Redesigning a minibinder against an IrrE N-terminal-like domain-containing protein

A phenylalanine on a short loop stood at the centre of this binding site, flanked by helices and by a proline-rich loop bearing a second phenylalanine. The target was an IrrE N-terminal-like domain-containing protein from Alphaproteobacteria, and the binder was a three-helix design of 67 residues. All structures and binding changes here were predicted by computation, not observed in experiments.

Target sequence: MIHAEALAPIEMFLNRIGLPVTRSALSEDSFLPGVVIKKGALVVDPERLGSPGDILHEAGHLAVAPGRLRNHLDGNIDACAAALIADPELGVTDAEAAQIARTEPQAIAWSYAAALAAGVSPACVFWEQGYGGQHGGAPQLVMMQVAQGFFPGVQGLVRAELCSAPPPFGDPADPGPFPQMKRWLAA

Starting binder: DIFNPRLLSRMASIYKSLDDLPPDKLDYLKALFRYNYGDPDEDPSEEDLRLFYEQARRFIRPWRAAQ

Co-folded model of the target and the binder:
Amino acid sequence: MIHAEALAPIEMFLNRIGLPVTRSALSEDSFLPGVVIKKGALVVDPERLGSPGDILHEAGHLAVAPGRLRNHLDGNIDACAAALIADPELGVTDAEAAQIARTEPQAIAWSYAAALAAGVSPACVFWEQGYGGQHGGAPQLVMMQVAQGFFPGVQGLVRAELCSAPPPFGDPADPGPFPQMKRWLAA
Amino acid sequence: DIFNPRLLSRMASIYKSLDDLPPDKLDYLKALFRYNYGDPDEDPSEEDLRLFYEQARRFIRPWRAAQ
């Protein structure tokens, strides 16, 4: 496990903002080794975890999902989202469906802000094997984009009213634009 | 995945303002704006596109330093 010192601060932060984190042994079939979503909570296996920042990446998917659907999220987020959208008893709106179907860019931006708020280096999130290697071998580039607000996920968080826009499209009188957050969990 | 920092770096070296961009580079910048900020089919305003090009030019400095 790289950045082992970040584990406890990340767990404390997530529990503080209302995303439950517990430790348990996990099987080998999670998308990211050592972390899985179960019924709107995070389960972490420190013996399998590549980096504690991967917890923040998974937490970002929970955080940006519609609040009333969050506790239904489990395991494979894409497959779970598809099942929730198709469930007639849930009455998922078009807006909710759009929000839950495309959480990846927002989760990336959210995880950057969360690392700063937890007092840990964002490098624990933006590493070579972070998010199954989906950064295309350029995790530092994505981190630089997010840090400068030059990333689609940042605007997605603004639209979700989790933060205010950074320059150049923000209000220059705003004392706390992204990466400062106004709220951590989407309504 | 339209983001191309090598192309943006070359554009920033050659074209100092929005008004200097040839049509194909202006079209690229509009597409990149929609990718980052837009979900509608509407073109960005000239004012927004000018601010966006300055944002891209500011991004390129630390990106070059990291190469």
């Amino acid at each position: 496990m790289i950045h082992a010192e970040a584990l406890a601060p990340i767990e404390m932060f997530l529990n503080r903002i209302g995303l439950p984190v517990t430790r348990s042994a996990l099987s080998e079939d999670s998308f990211l080794p050592g972390v899985v979503i179960k019924k709107g909570a995070l389960v972490v296996d420190p013996e399998r975890l590549g980096s504690p920042g991967d917890i923040l990446h998974e937490a970002g998917h929970l955080a940006v999902a519609p609040g009333r659907l969050r506790n239904h999220l489990d395991g494979n987020i894409d497959a779970c989202a598809a099942a929730l959208i198709a469930d007639p008893e849930l009455g998922v709106t078009d807006a909710e469906a759009a929000q839950i179907a495309r959480t990846e860019p927002q989760a990336i931006a959210w995880s950057y802000a969360a690392a700063l708020a937890a007092g840990v280096s964002p490098a624990c999130v933006f590493w070579e094997q972070g998010y199954g290697g989906q950064h295309g071998g350029a995790p530092q580039l994505v981190m630089m984009q997010v840090a400068q607000g030059f990333f689609p996920g940042v605007q997605g968080l603004v639209r979700a009213e989790l933060c205010s826009a950074p320059p150049p499209f923000g209000d220059p009188a705003d004392p706390g634009p992204f990466p400062q957050m106004k709220r951590w969990l989407a309504a | 995945d339209i983001f191309n920092p090598r192309l943006l770096s070359r554009m920033a070296s050659i074209y100092k303002s929005l008004d200097d961009l040839p049509p194909d580079k202006l079209d690229y910048l509009k597409a990149l704006f929609r990718y980052n900020y837009g979900d509608p089919d509407e073109d960005p305003s000239e004012e927004d596109l000018r601010l966006f090009y300055e944002q891209a030019r500011r991004f390129i400095r630390p990106w070059r330093a990291a190469q």

Residues numbered above 100 belong to the target, and the rest to the binder. The central Phe150 was initially surrounded by binder residues Phe3, Leu8, Phe52, Gln55, Ala56 and Phe59. At each step, a script made substitutions in the parent sequence, meaning the best design so far.

Step 1, F52L, replaced a helix 3 ring that lay against the target's Phe150 and Phe169. Following this substitution, predicted binding was greatly reduced. No reliable bound arrangement emerged, perhaps because leucine could not replace a broad, flat ring between two aromatic neighbours.

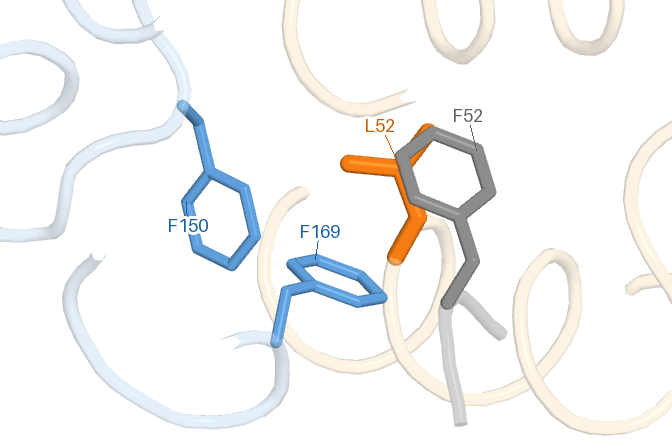
F52L beside Phe150 and Phe169, with the old side chain gray, the new one orange and target residues blue. Here and below, any dashes link polar atoms that lie close in one sampled model; the discussion ignores those that don't recur across predictions.

Step 2 combined A12V, Y37Q and A66S. Tyr37 touched Gln155 and Phe169 and hydrogen-bonded through its backbone to Arg159, while Ala66 grazed Met144 and Ala12 had no lasting contact. With these on the binder, computed binding was far down against the parent sequence. The complex was uncertain, and the lost tyrosine ring was only one possible cause.

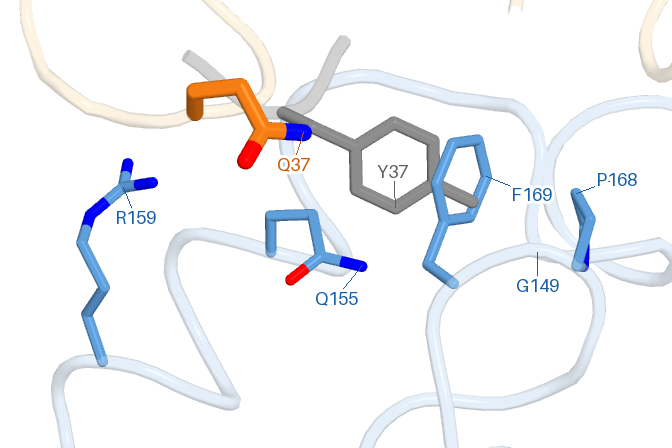
Y37Q with target residues including Gln155, Arg159 and Phe169.

Step 3 paired D39Q, at a loop position without steady target contact, with F52M, at the ring touching both target phenylalanines. Per the model, the pair probably impaired recognition severely. The binder could not be placed reliably, consistent with flexible methionine being another poor substitute for that ring.

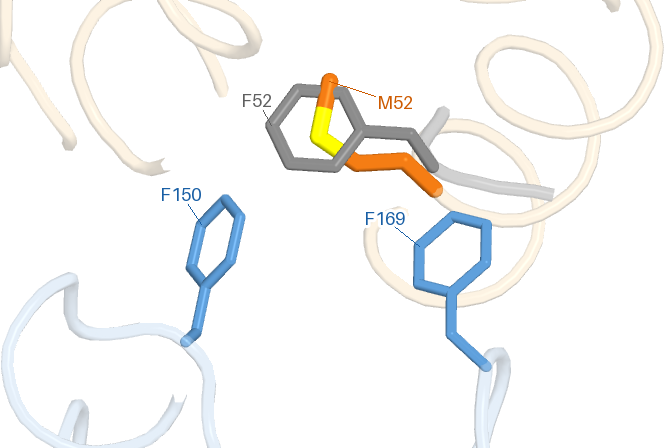
F52M overlaid on the parent's pose, beside target Phe150 and Phe169.

Step 4, P5E, changed a helix 1 proline that brushed Leu141. Modeling suggested that the binder lost much of its affinity. It had no dependable placement, possibly because a charged carboxylate was unwelcome beside the hydrophobic leucine.

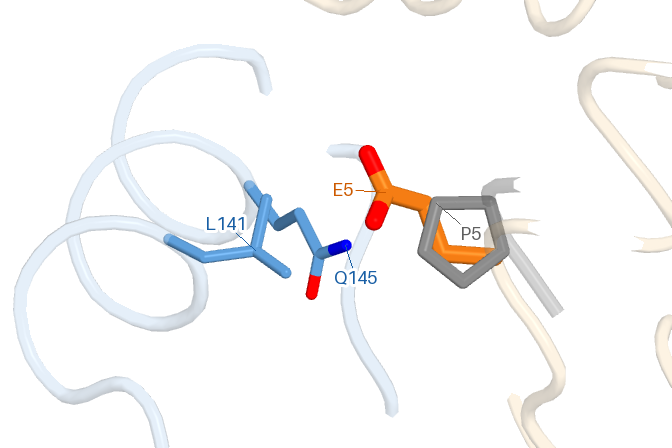
P5E near target Leu141 and Gln145.

Step 5 made L8I and D48E, where Leu8 touched Phe150 and Asp48 touched Phe169. Predicted target engagement was comparable to that of the parent sequence, which was kept. Glu48 still reached Phe169, but Ile8 lost Phe150 and Phe52 lost Phe169. New packing of Asn36 against Phe150 and Phe151 may have compensated.

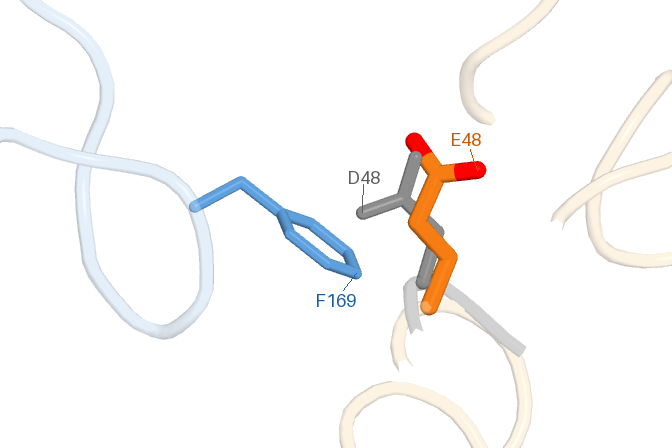
D48E beside target Phe169.

Step 6 altered helix 2 with L32I, N36E and Y37D. Leu32 skimmed Phe150, Asn36 rested on Pro152, and Tyr37 met Gln155, Arg159 and Phe169. Following these substitutions, modelled binding fell sharply. No convincing complex formed; two adjacent acids may have been costly to bury against this largely nonpolar patch, despite Arg159 nearby.

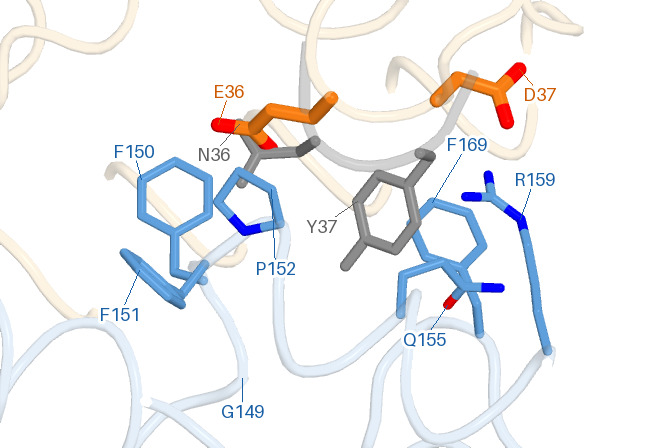
N36E and Y37D overlaid on the parent's pose, near target Pro152, Gln155, Arg159 and Phe169.

Step 7, F33W with Y35M, changed the rings contacting Phe169 and Pro152, respectively. This pair left predicted binding far below that of the parent sequence. The new contacts could not be trusted, and either tryptophan's bulk or the loss of tyrosine against proline could have been responsible.

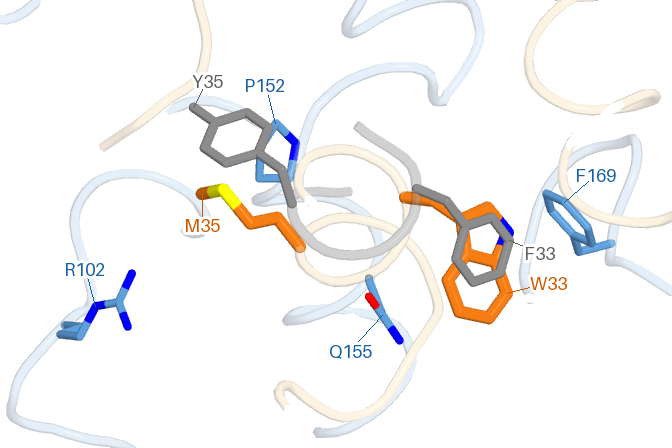
Y35M and F33W with target Arg102, Pro152, Gln155 and Phe169.

Step 8 introduced P5G, A56G and F59W. Pro5 lay at the edge of Leu141, Ala56 touched Phe150, and Phe59 spanned Leu141, Met144, Gln145, Gln148 and Phe150. Per the model, recognition probably suffered greatly. The bound geometry was unclear: the glycines may have loosened their helices, or tryptophan may have overfilled its space.

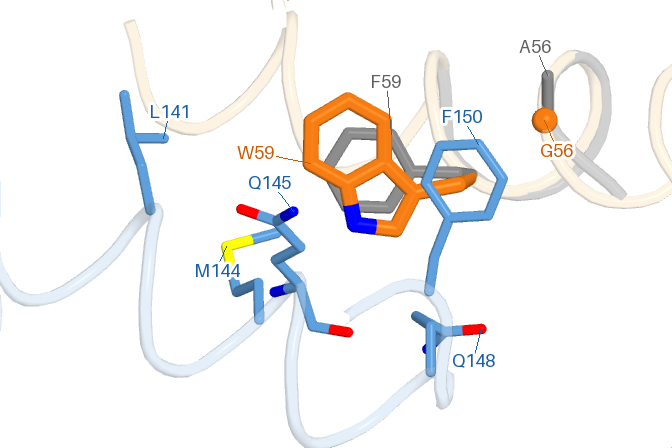
F59W and A56G with target Leu141, Met144, Gln145, Gln148 and Phe150.

Step 9, P5V, replaced the proline that lightly touched Leu141. Modeling suggested that the binder gained affinity, and this variant became the parent sequence. Val5 sat firmly against Leu141, although Asn36 loosened from Pro152. Given the glutamate result, a hydrophobic match with the leucine seemed the likely explanation.

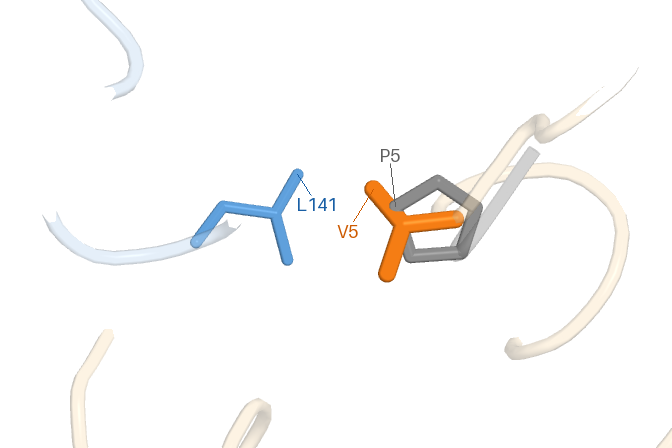
P5V beside target Leu141.

Step 10 made F52L in the new parent sequence, where Phe52 still contacted Phe150 and Phe169. The computed effect was a large reduction in target engagement. Again no trustworthy complex appeared, suggesting that Val5 could not make up for the missing ring.

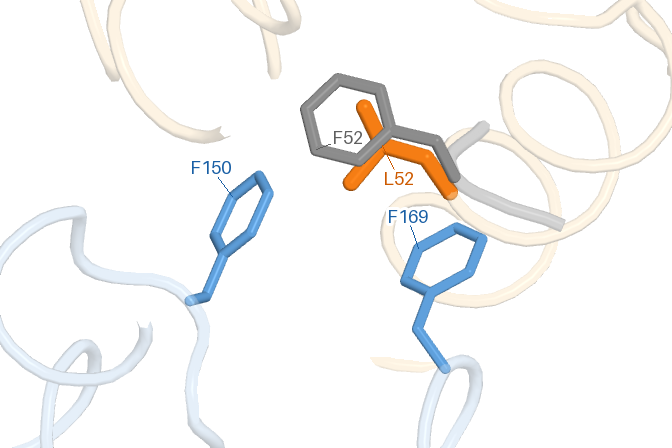
F52L overlaid on the parent's pose, with target Phe150 and Phe169.

Step 11 combined D48I and Q55Y, where Asp48 met Phe169 and Gln55 lay against Phe150 and Pro168. Following the pair, predicted binding was much weaker. The binder's position was unresolved; tyrosine may have been too bulky between the two target loops, though neither substitution was tested alone.

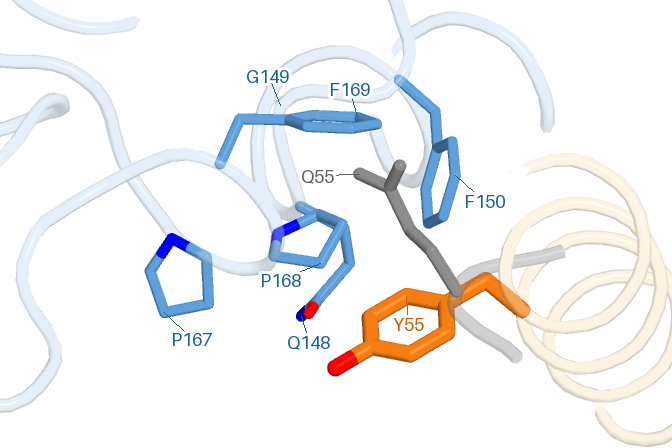
Q55Y among target residues including Gly149, Phe150 and Pro168.

Step 12 made N36T, D48E and F52Y. Asn36 lightly touched Phe150, Phe151, Pro152 and Gln155, Asp48 met Phe169, and Phe52 bridged Phe150 and Phe169. With these on the binder, modelled binding dropped steeply. Thr36 and Glu48 preserved the old contacts, but Tyr52 reached only Phe150, and Tyr37 lost a hydrogen bond it had made to the Gly149 backbone in this parent. The added hydroxyl may have disturbed the aromatic cluster, although its effect was not isolated.

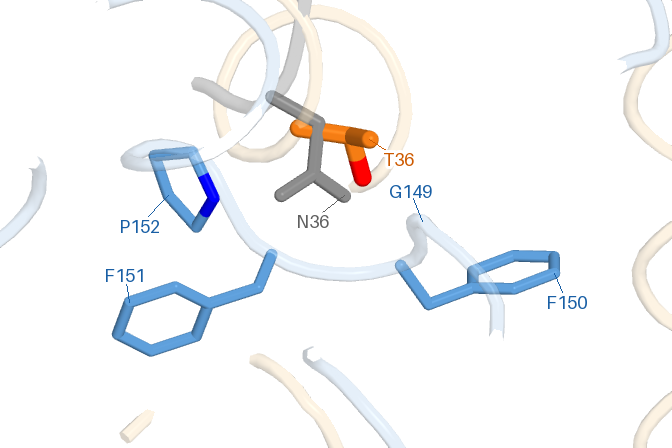
N36T beside target Gly149, Phe150, Phe151 and Pro152.

Step 13 introduced Y37N, G38Q and E54I. Tyr37 bonded to the Gly149 backbone and touched Gln155 and Phe169, whereas Gly38 and Glu54 had no stable contacts. Per the model, the trio probably enhanced recognition, and all three were carried forward. The Asn37 backbone hydrogen-bonded to Arg159, and Ile54 leaned on Pro168. From its loop, Gln38 packed against Pro152 and hydrogen-bonded to that residue's backbone and to Gln106. Recruiting two idle positions plausibly outweighed losing the tyrosine and Phe33's contact with Phe169.

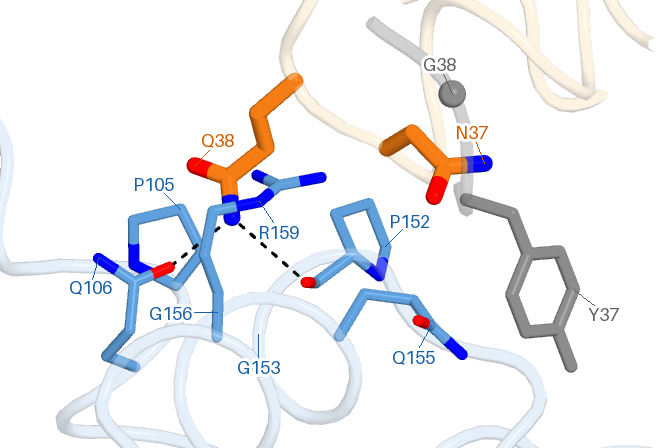
Y37N and G38Q with target residues including Gln106, Pro152, Gln155 and Arg159.

Step 14 paired N36Q with P62V. Asn36 now hydrogen-bonded to the Phe151 backbone, and Pro62 touched Gln148. Modeling suggested a gain in affinity, so both entered the parent sequence. Gln36 bonded to the Phe150 backbone and lay against Phe151 and Pro152, while Val62 retained Gln148. Glutamine's longer reach, the removal of a proline from helix 3, or both may have helped.

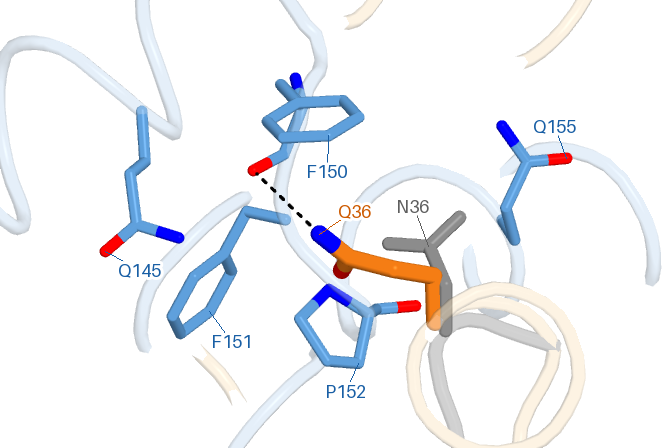
N36Q with target residues including Phe150, Phe151 and Pro152.

Step 15 made N37K and A56L, where Asn37 bonded through its backbone to Arg159 and Ala56 touched Phe150. Predicted engagement was reduced relative to the parent sequence. Both contacts survived, and Lys37 and Phe33 reached Phe169, but Leu8 lost Phe150 and Leu51 lost Pro168. Leucine may have crowded the central ring, or lysine's charge may have been unfavourable near Arg159.

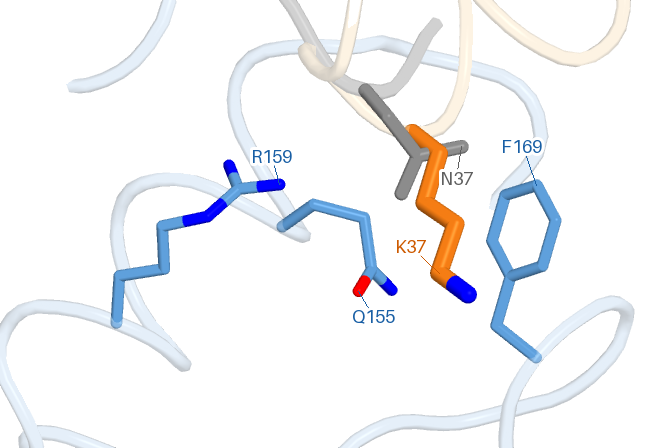
N37K near target Gln155, Arg159 and Phe169.

Step 16 combined D48R, F59T and V62I. Asp48 grazed Phe169, Phe59 covered Met144, Gln145, Gln148 and Phe150, and Val62 touched Gln148. Following these substitutions, computed binding was greatly reduced. Arg48 packed against Phe169 and Ile62 added Met144, but Thr59 kept only Gln145 and Phe150, while Leu8 lost Phe150 and Ile54 lost Pro168. Small, polar threonine probably left the ring's space underfilled, though its companions may have contributed.

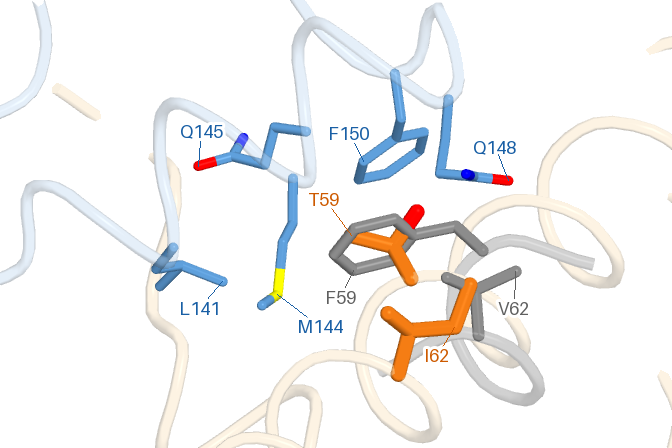
F59T and V62I with target Leu141, Met144, Gln145, Gln148 and Phe150.

The best design came from step 14 and carried P5V, N36Q, Y37N, G38Q, E54I and P62V. It was predicted to bind far better than the starting binder, with a confidently modelled interface.

Final binder: DIFNVRLLSRMASIYKSLDDLPPDKLDYLKALFRYQNQDPDEDPSEEDLRLFYIQARRFIRVWRAAQ

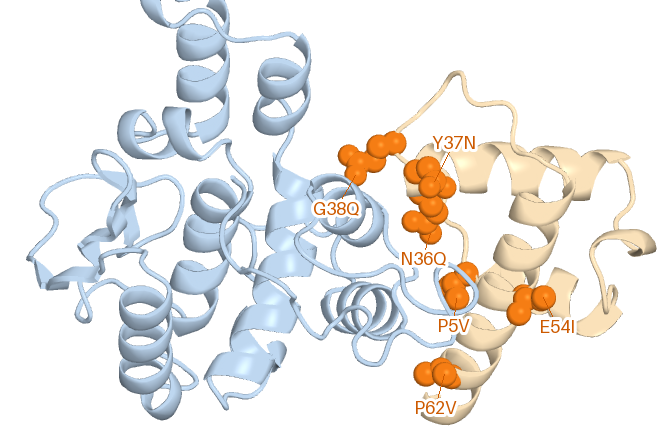
The final complex, with the target pale blue, the binder pale orange and side chains differing from the start as orange spheres.

Overall, the predictions favored enclosing the target's Phe150 with binder residues Phe3, Leu8, Phe52, Gln55, Ala56 and Phe59. Single substitutions supported phenylalanine at position 52 and a compact hydrophobic residue at position 5, facing Leu141. Combined substitutions pointed, less directly, to phenylalanine at 59, alanine at 56, a nonpolar residue at 54 against Pro168, and valine at 62. They also favored neutral glutamines at 36, 38 and 55, which hydrogen-bonded to the target's backbone between Gly149 and Pro152. The models argued against replacing Phe52 or putting an acid beside Leu141 and, more tentatively, against acids at 36 and 37, extra bulk at 55 or 56, and a larger or smaller side chain at 59.